The binder covers a patch of Type II secretion system protein H, from Nitrospirota, where threonine-rich loops meet strands bearing positively charged side chains. Every structure and binding outcome described here is computed, not measured.

The target sequence, possibly a single domain of the protein: MEDGMTLLSQKGYTLVETMTVMAIMASLSAVGLTTFSTQRAHHHLTDASRQVISDLRLVRQRAITEGVAGPVLFDPDGRKYVLPGLGERTLPPQVRFGLREEVPALADAVRPDDGISFRENALTFQPNGTITGLGGAVYLIHDSVQNEAVAVSVITTGRVKIRRWNGNAWR

The starting design, an 85-residue minibinder: DDEDNEARVAAYREWLETDLPAALRYLAERIDSAPFSGPNRSFMLQAFGAAVEAAEGADPETRRMLEEIMEKLDRADDEYDRRNA

This is the structural model for those sequences.
């Protein structure tokens, strides 16, 4: 029978290895949870941006074909917007209008307080396809992430585009 | 800056009232010749908005000029976005 003190020393060394493996596994699990949350936020923002641009393009087309103008009304507090003649739209879960301090406004644009740069939170497409007033953008953020954002921009010609903040630039 | 740009747009609105075809030709040429960024971009986009208002109910030739200007602005803004991506 080997010395009990010697066996306990070797067993103690084995316990340190076990605790190290558990620490590594815990660290890997934490990384995995963070990655999943980030992918969900990216998906929700992508869905929101596609929803908004599709709705704005639809309103523009209806203004052209039906000869009717009316404002799209953005409501940042309610996370929703109202389309003329088509009713209310709500943003996907955890998505809201806004622009975080760490993220700049689009190039050559004035930063809005509430993520909506249009005067009176209203955007009107005219029957010729242009917009009234100045161009601008609405900015979208997700509650769960700080380093992602989307902008849906409109210039005076009525052209609608999506831009995404990747942590370093708008693309 | 913004104050200078407001004055430029106001002057352009007066020109549109005085000689609409000449003001439209100027805008079309300006889009082709000037850098489409910063204050120039802001002016050109606002000037287009003013031109649309001034040309309400205009003859077919004026409408054709506005469509040309709109196409020029859309192309210029697409290139601007690529540069800033």
């Amino acid at each position: 029978m080997e010395d009990g003190m010697t066996l306990l020393s070797q067993k103690g060394y084995t316990l340190v290895e076990t605790m190290t493996v558990m620490a590594i596994m815990a660290s890997l699990s934490a990384v995995g949870l963070t990655t999943f949350s980030t992918q969900r936020a990216h998906h929700h923002l992508t869905d929101a941006s596609r929803q908004v641009i599709s709705d704005l393009r639809l309103v523009r087309q209806r203004a052209i074909t039906e000869g009717v103008a009316g404002p799209v009304l953005f409501d940042p507090d309610g996370r929703k917007y109202v389309l003329p003649g088509l009713g209310e739209r709500t943003l996907p879960p955890q998505v809201r209008f806004g622009l975080r301090e760490e993220v700049p406004a689009l190039a050559d644009a004035v930063r809005p307080d509430d993520g909506i740069s249009f005067r009176e939170n209203a955007l009107t497409f005219q029957p010729n396809g242009t917009i009234t007033g100045l161009g601008g953008a609405v900015y979208l953020i997700h509650d769960s992430v700080q380093n992602e954002a989307v902008a849906v921009s409109v210039i005076t010609t009525g052209r609608v585009k999506i831009r995404r903040w990747n942590g370093n630039a708008w693309r | 800056d913004d104050e200078d740009n407001e004055a430029r747009v106001a002057a352009y609105r007066e020109w549109l009232e005085t000689d609409l075809p000449a003001a439209l030709r100027y805008l079309a040429e300006r889009i082709d010749s000037a850098p489409f960024s910063g204050p120039n971009r802001s002016f050109m986009l606002q000037a287009f908005g003013a031109a649309v208002e001034a040309a309400e109910g205009a003859d077919p030739e004026t409408r054709r000029m506005l469509e040309e200007i709109m196409e020029k602005l859309d192309r210029a803004d697409d290139e601007y976005d690529r540069r800033n991506a």

The binder's helix 3 lies against the target's Thr130, Leu134, Ile155, Thr156 and Thr157. Its helix 4 runs past Thr157, Arg159, Lys161 and Arg163 to the loop carrying Ala107 and Asp108. This design is the current lead until a trial improves on it.

## Trial 1: Arg41Leu

The binder's Arg41, in helix 3, only grazes the target's Asp108 and Ile155. Does the Arg41Leu variant still hold onto the target as well as before? No, it is predicted to hold on far less well.

Leucine finds no lasting contact. The binder's Gly38 and Tyr80 lose hydrogen bonds to the target's Ala107–Asp108 loop, and its Gln46 leaves Leu134. Arginine may help position its neighbours, or offer a useful charge near Asp108.

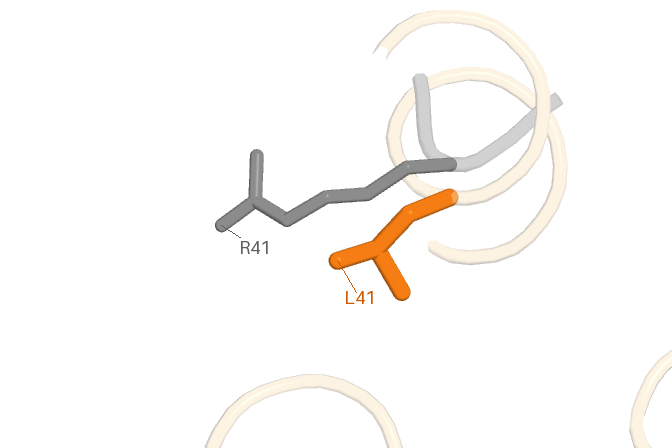
Arg41Leu, with the old binder laid onto the new pose, the old side chain gray and the new one orange; target residues, blue in close-ups, are too distant to appear. Throughout, dashed lines are the polar contacts of just the one model drawn; a bond that most other predictions lack is treated as absent in the text.

## Trial 2: Gln46Asn + Phe48His

In helix 3, Gln46 rests on the target's Leu134, and Phe48 on Thr130, Thr156 and Thr157. What's the verdict on Gln46Asn + Phe48His? Unfavourable, with much weaker predicted binding.

Asparagine still reaches Leu134. Histidine hydrogen-bonds to Thr156 and keeps Thr157, but loses Thr130. A smaller, more polar ring may cover the threonines poorly, though either replacement could be responsible.

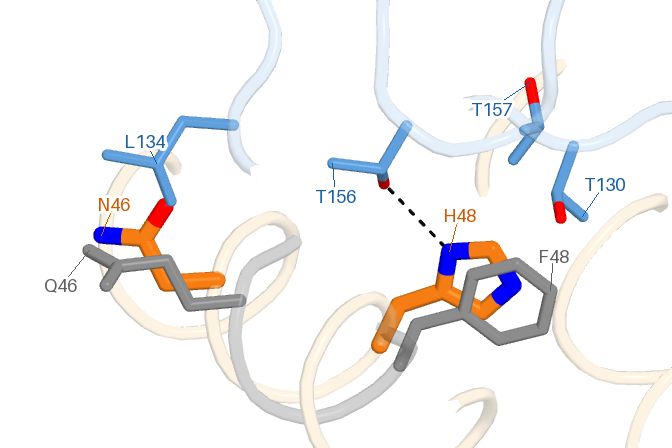
Gln46Asn + Phe48His beside the target's Thr130, Leu134, Thr156 and Thr157.

## Trial 3: Phe48Tyr

Here the binder's Phe48, on that same threonine cluster, changes alone. Is the interaction likely to be reinforced by Phe48Tyr? Yes, the prediction improves, and this variant becomes the current lead.

Tyrosine lies against Thr130 and Thr157, giving up Thr156, while the binder's Val52 gains contact with the target's Asn128 and Thr130. The added hydroxyl shows no hydrogen bond to the target, so the benefit may come from helix 3 settling more fully against the loop.

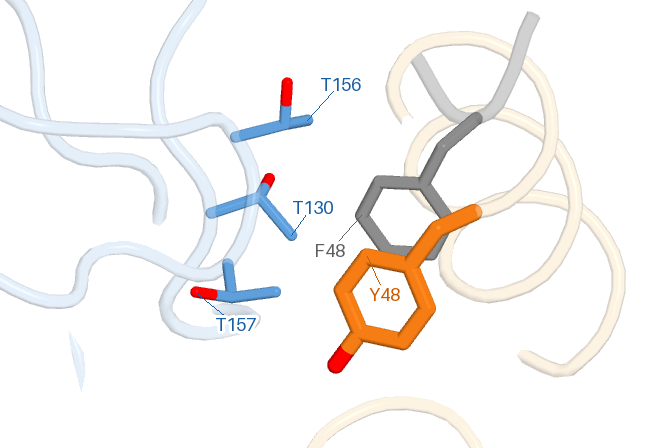
Phe48Tyr with the target's Thr130, Thr156 and Thr157.

## Trial 4: Asp78Gln + Tyr80Met

In helix 4, Asp78 forms salt bridges with the target's Arg159 and Lys161, while Tyr80 leans on Ala107 and Asp108 and hydrogen-bonds to the latter. Does Asp78Gln + Tyr80Met enhance binding? No, predicted binding drops sharply.

The binder no longer has a reliable position on the target. Losing a negative charge and losing a hydrogen-bonding ring are both plausible causes, and this trial cannot separate them.

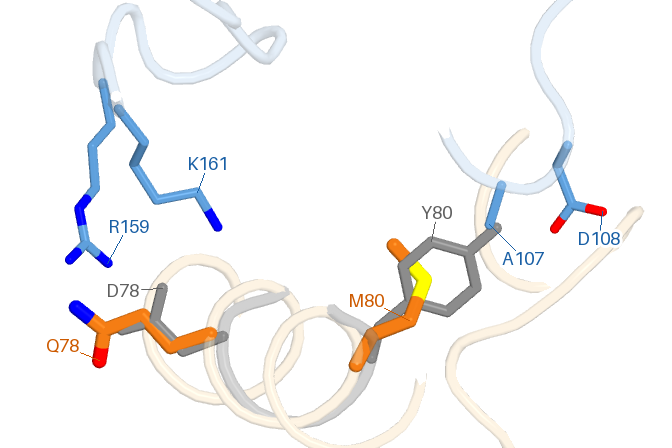
Asp78Gln + Tyr80Met, laid onto the earlier pose, with the target's Ala107, Asp108, Arg159 and Lys161.

## Trial 5: Ala85Leu

The binder's terminal residue, Ala85, brushes the target's Ala169 and Trp170. Does the Ala85Leu variant keep as good a hold? No, its modelled hold is weaker.

Leucine settles against the target's Arg171 instead. A greasy side chain on an exposed chain end may gain little there, but the contacts do not really explain the decline.

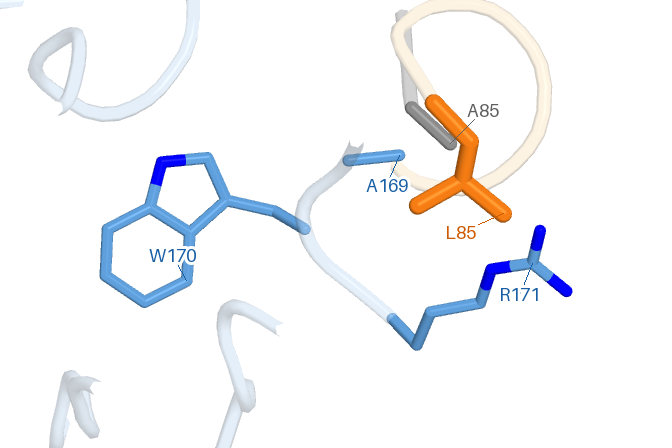
Ala85Leu near the target's Ala169, Trp170 and Arg171.

## Trial 6: Leu45Met

Leu45, in helix 3, nestles against the target's Ile155 and Thr156. What's the verdict on Leu45Met? Unfavourable: computed binding weakens.

Methionine touches the same residues, so the difference is probably one of fit. Branched leucine may fill this spot more snugly than a longer, more flexible chain.

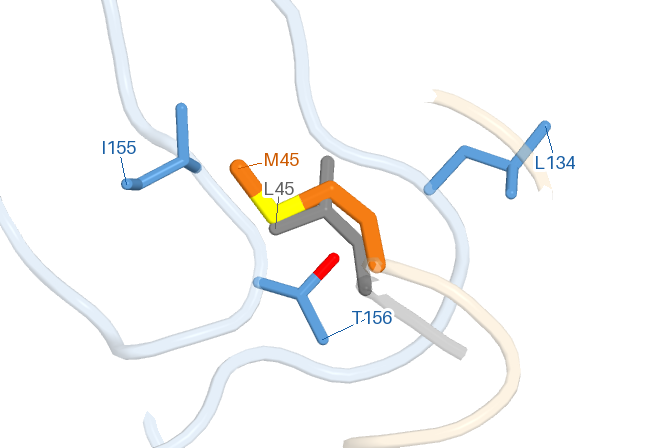
Leu45Met with the target's Leu134, Ile155 and Thr156.

## Trial 7: Leu45Asp

The same leucine gives the binder a nonpolar contact with Ile155 and Thr156. Is Leu45Asp likely to reinforce the interaction? No, it is predicted to undermine it severely.

The binder docks differently, with Asp45 forming salt bridges to the target's Arg159 and Lys161. Burying a charge against isoleucine is costly, which probably disfavours the original arrangement. New salt bridges need not mean a better interface.

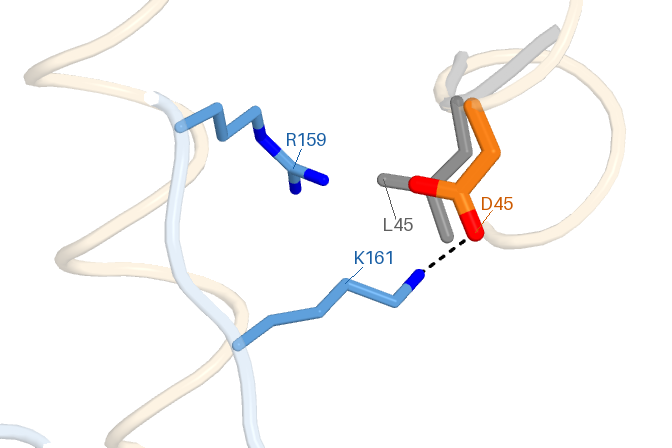
Leu45Asp, with the old binder laid onto the new pose, beside the target's Arg159 and Lys161.

## Trial 8: Leu73Gln + Asp81Glu

In helix 4, Leu73 rests on the target's Thr157, and Asp81 pairs with Lys161 and Arg163. Does Leu73Gln + Asp81Glu enhance binding? No, it greatly reduces predicted binding.

No convincing complex emerges. Glutamine makes a nonpolar contact polar, while glutamate keeps the charge but extends its reach. Either could disturb the fit.

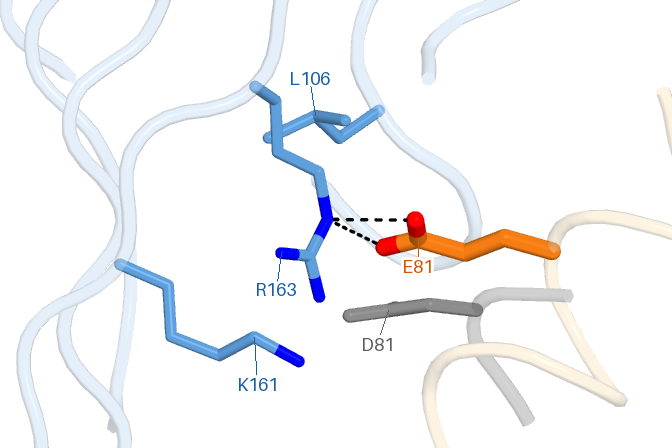
Asp81Glu, from this pair of replacements, with the target's Leu106, Lys161 and Arg163.

## Trial 9: Ser42Trp + Leu73Asn

Ser42, in helix 3, has no regular partner on the target, whereas Leu73 touches Thr157. Does the Ser42Trp + Leu73Asn variant hold on as well as the current lead? No, it is expected to hold on far less well.

Its placement is uncertain. This is another polar residue at position 73, hinting that Thr157 suits a nonpolar neighbour, but the bulky tryptophan could also be at fault.

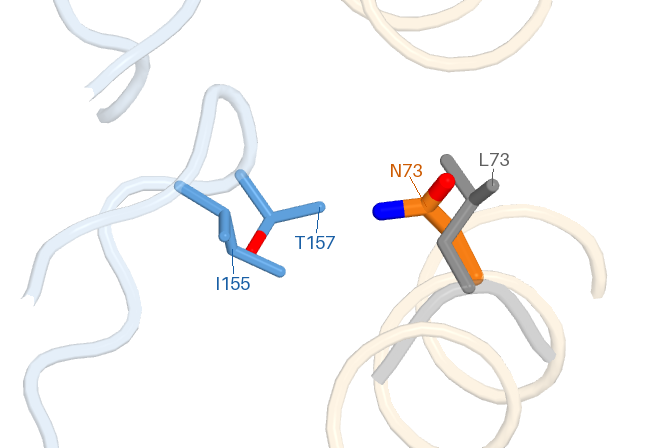
Leu73Asn, from this variant laid onto the earlier pose, with the target's Ile155 and Thr157.

## Trial 10: Gly38Lys

Gly38 sits in a binder loop and, in the current lead, just skims the target's Asp108. What's the verdict on Gly38Lys? Strongly unfavourable in the prediction.

Lysine lies against Asp108 without forming a salt bridge, and the binder's Asn84 loses touch with Ala107. Glycine permits backbone shapes that other residues resist, so the loop may need that freedom.

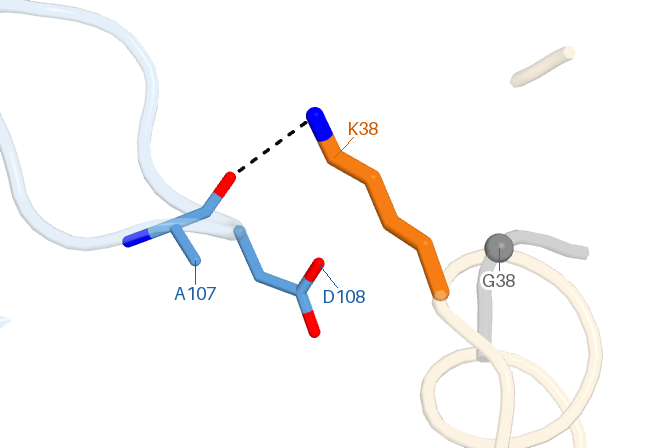
Gly38Lys beside the target's Ala107 and Asp108.

## Trial 11: Glu53Tyr + Asp81Ser

Glu53, in helix 3, makes no sustained target contact, while Asp81 forms salt bridges with Lys161 and Arg163. Is Glu53Tyr + Asp81Ser likely to reinforce the interaction? No, the modelled interaction is weaker.

Tyrosine finds no steady partner either. Serine hydrogen-bonds to Lys161 and stays against Arg163, with a hydrogen bond involving the backbone. These neutral contacts probably replace the charge pairing only in part, although an effect of tyrosine cannot be excluded.

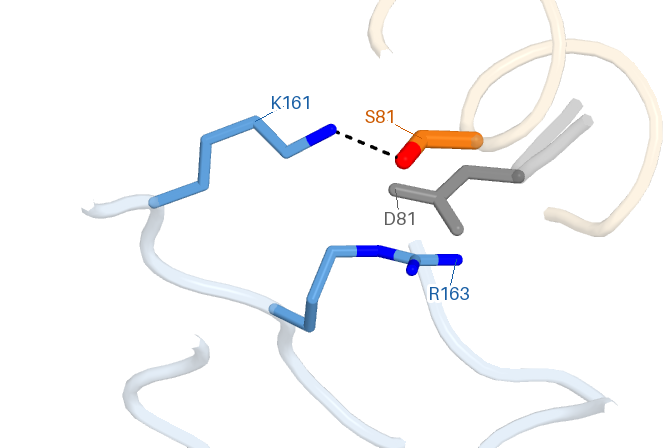
Asp81Ser, from this pair, with the target's Lys161 and Arg163.

## Trial 12: Glu53Leu + Asp81Thr

These positions change again: Glu53, without a lasting target partner, and Asp81, bridging Lys161 and Arg163. Does Glu53Leu + Asp81Thr enhance binding? No, computed binding falls a long way.

The prediction cannot settle where the binder sits. Threonine lacks the charge, as serine does, and its branching is less comfortable in a helix. That might explain the larger loss, but position 53 differs too.

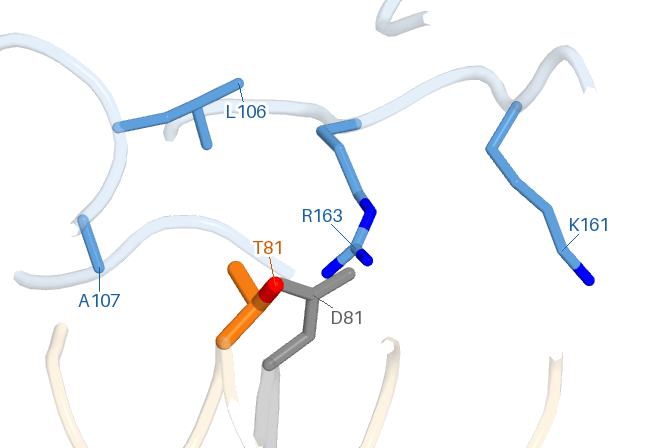
Asp81Thr, from this pair, with the target's Leu106, Ala107, Lys161 and Arg163.

## Trial 13: Leu73Met

The binder's Leu73, resting on Thr157, now changes alone. Does the Leu73Met variant hold on as well as before? No, its predicted grip is weaker.

Methionine keeps the Thr157 contact, and the complex stays defined, unlike in the variants carrying glutamine or asparagine here. Nonpolar character seems useful, with leucine's shape apparently the better fit.

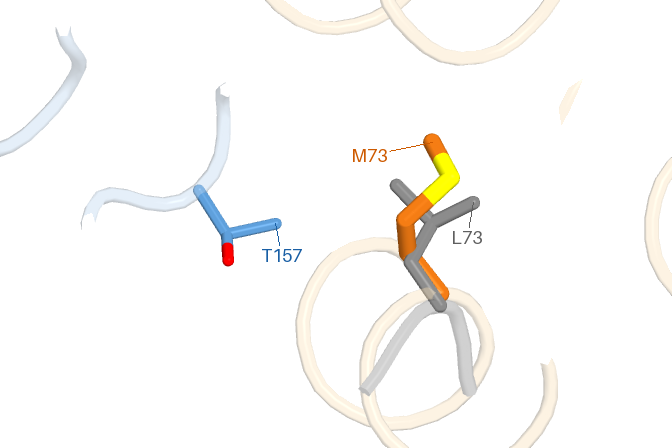
Leu73Met against the target's Thr157.

## Trial 14: Asp78Gln

Asp78 pairs with the target's Arg159 and Lys161, and this time the binder's Tyr80 stays in place. What's the verdict on Asp78Gln? Unfavourable, with far weaker predicted binding.

This replacement is enough to leave the binder without a dependable docking position, probably because a neutral amide cannot sustain the salt bridges. It could account for trial 4 by itself, so the effect of Tyr80Met remains unknown.

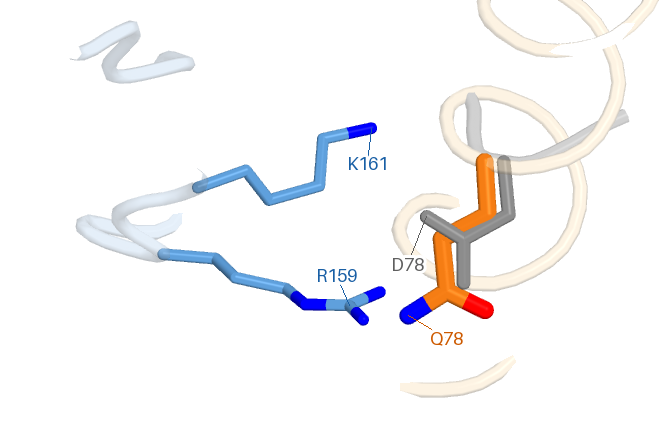
Asp78Gln, laid onto the earlier pose, with the target's Arg159 and Lys161.

## Trial 15: Asp81Lys

The binder's Asp81 offers a negative charge to Lys161 and Arg163. Is Asp81Lys likely to reinforce the interaction? No, it is expected to undermine it badly.

The model finds no trustworthy arrangement. Lysine presumably turns attraction into repulsion, and with nothing else changed, the loss belongs to this position.

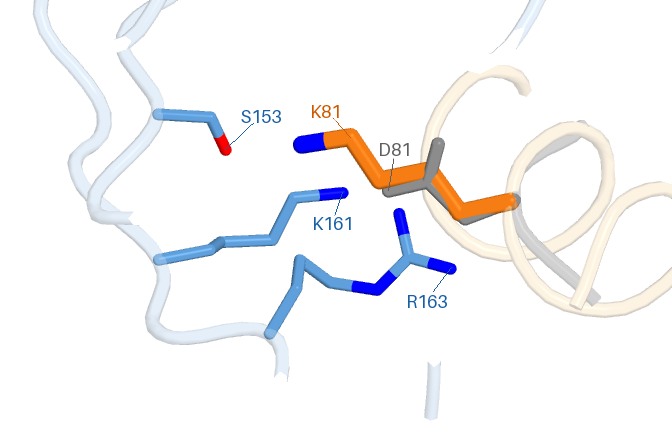
Asp81Lys, laid onto the earlier pose, with the target's Ser153, Lys161 and Arg163.

## Trial 16: Met70His + Asn84Leu

In helix 4, Met70 touches the target's Thr157 and Asn84 touches Ala107. Does Met70His + Asn84Leu enhance binding? No, predicted binding is much reduced.

Both new residues keep those partners, and the binder's Asp74 even gains a salt bridge with Arg159. The contacts do not explain the loss, and neither replacement can be singled out.

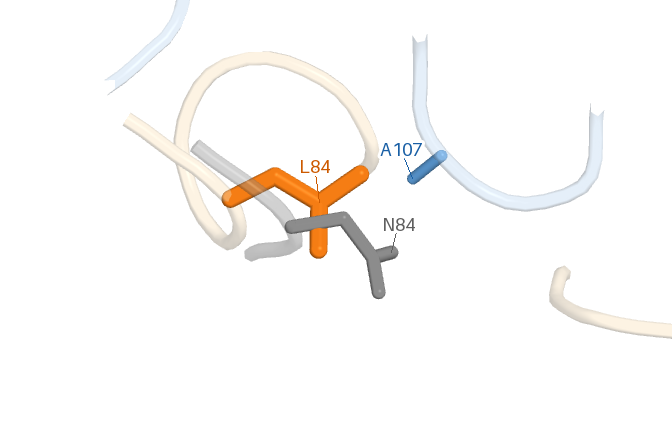
Asn84Leu, from this pair, beside the target's Ala107.

## Trial 17: Asp74Ser + Asp81Gln

Asp74, in helix 4, hydrogen-bonds to the target's Thr157 and meets Arg159 through packing and a backbone hydrogen bond. Asp81 pairs with Lys161 and Arg163. Does the Asp74Ser + Asp81Gln variant hold on as well? No, its computed hold is far poorer.

No clear binding mode remains. Both replacements remove negative charge facing a positive surface, a likely cause, though their shares are unknown.

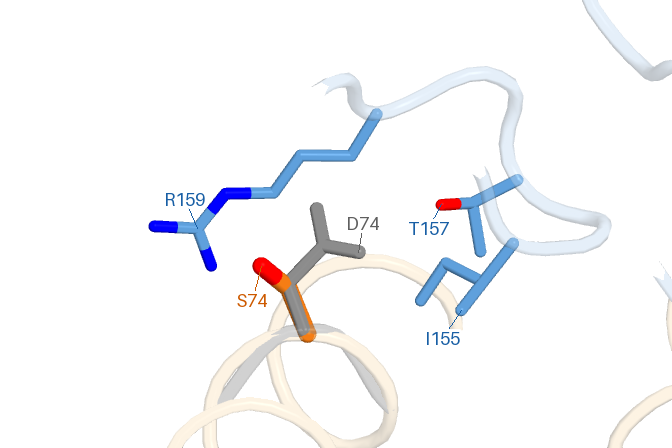
Asp74Ser, from this variant laid onto the earlier pose, with the target's Ile155, Thr157 and Arg159.

## Trial 18: Gly49Gln + Asp74Glu

Gly49, in helix 3, has no steady contact with the target, while Asp74 engages Thr157 and Arg159. What's the verdict on Gly49Gln + Asp74Glu? Favourable: predicted binding improves, and this becomes the current lead.

Glutamine hydrogen-bonds to the backbone of the target's Ile131 and Gly133 and lies against Thr156. Glutamate keeps the charge and hydrogen bonds of aspartate while adding packing on Thr157. The new links to the loop are an appealing explanation, but neither replacement is tested alone.

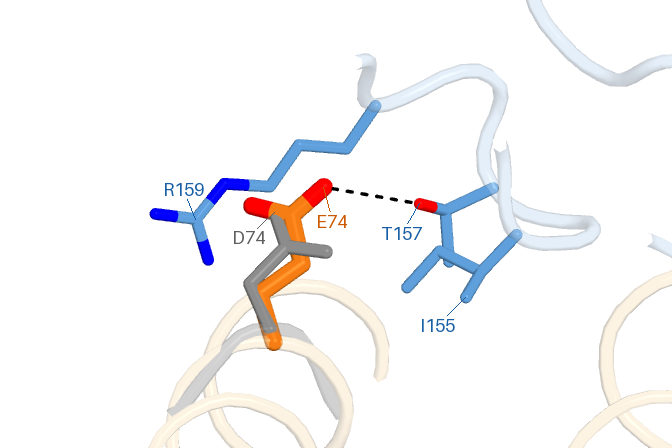
Asp74Glu, from this pair, with the target's Ile155, Thr157 and Arg159.

## What this target wants from a binder

The best design overall carries Phe48Tyr + Gly49Gln + Asp74Glu. It is predicted to bind far better than the start, with a well-defined modelled interface.

Its sequence: DDEDNEARVAAYREWLETDLPAALRYLAERIDSAPFSGPNRSFMLQAYQAAVEAAEGADPETRRMLEEIMEKLERADDEYDRRNA

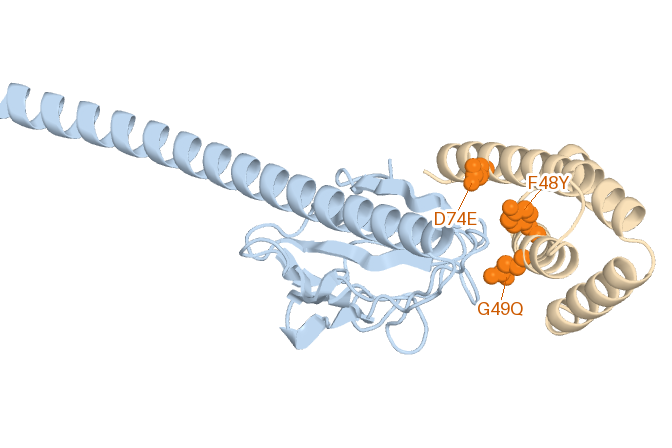
The final complex, with the target pale blue, the binder pale orange and the side chains that differ from the start as orange spheres.

The predictions favour an acidic face on the binder's helix 4, opposite the target's Arg159, Lys161 and Arg163. Asp78 and Asp81 have the clearest support, with Glu74 and Asp77 completing that face, although Asp77 is never varied.

Around the target's Ile155 and its threonines, they favour close packing: leucine at binder positions 45 and 73, and tyrosine at 48, with Val52 alongside. Glutamine at 49, together with glutamate at 74, adds hydrogen bonds to the target's loop backbone and extra packing. Toward Ala107 and Asp108, the favoured design keeps Gly38, Arg41 and the hydrogen-bonding Tyr80, the first two mattering more than their light contacts suggest.

The predictions argue against neutralising Asp78, reversing the charge at 81, placing an acid at 45, or enlarging Gly38 or Ala85 to the residues tried. Even methionine in place of either contact leucine is disfavoured, suggesting that this surface asks for a matching shape as well as matching chemistry.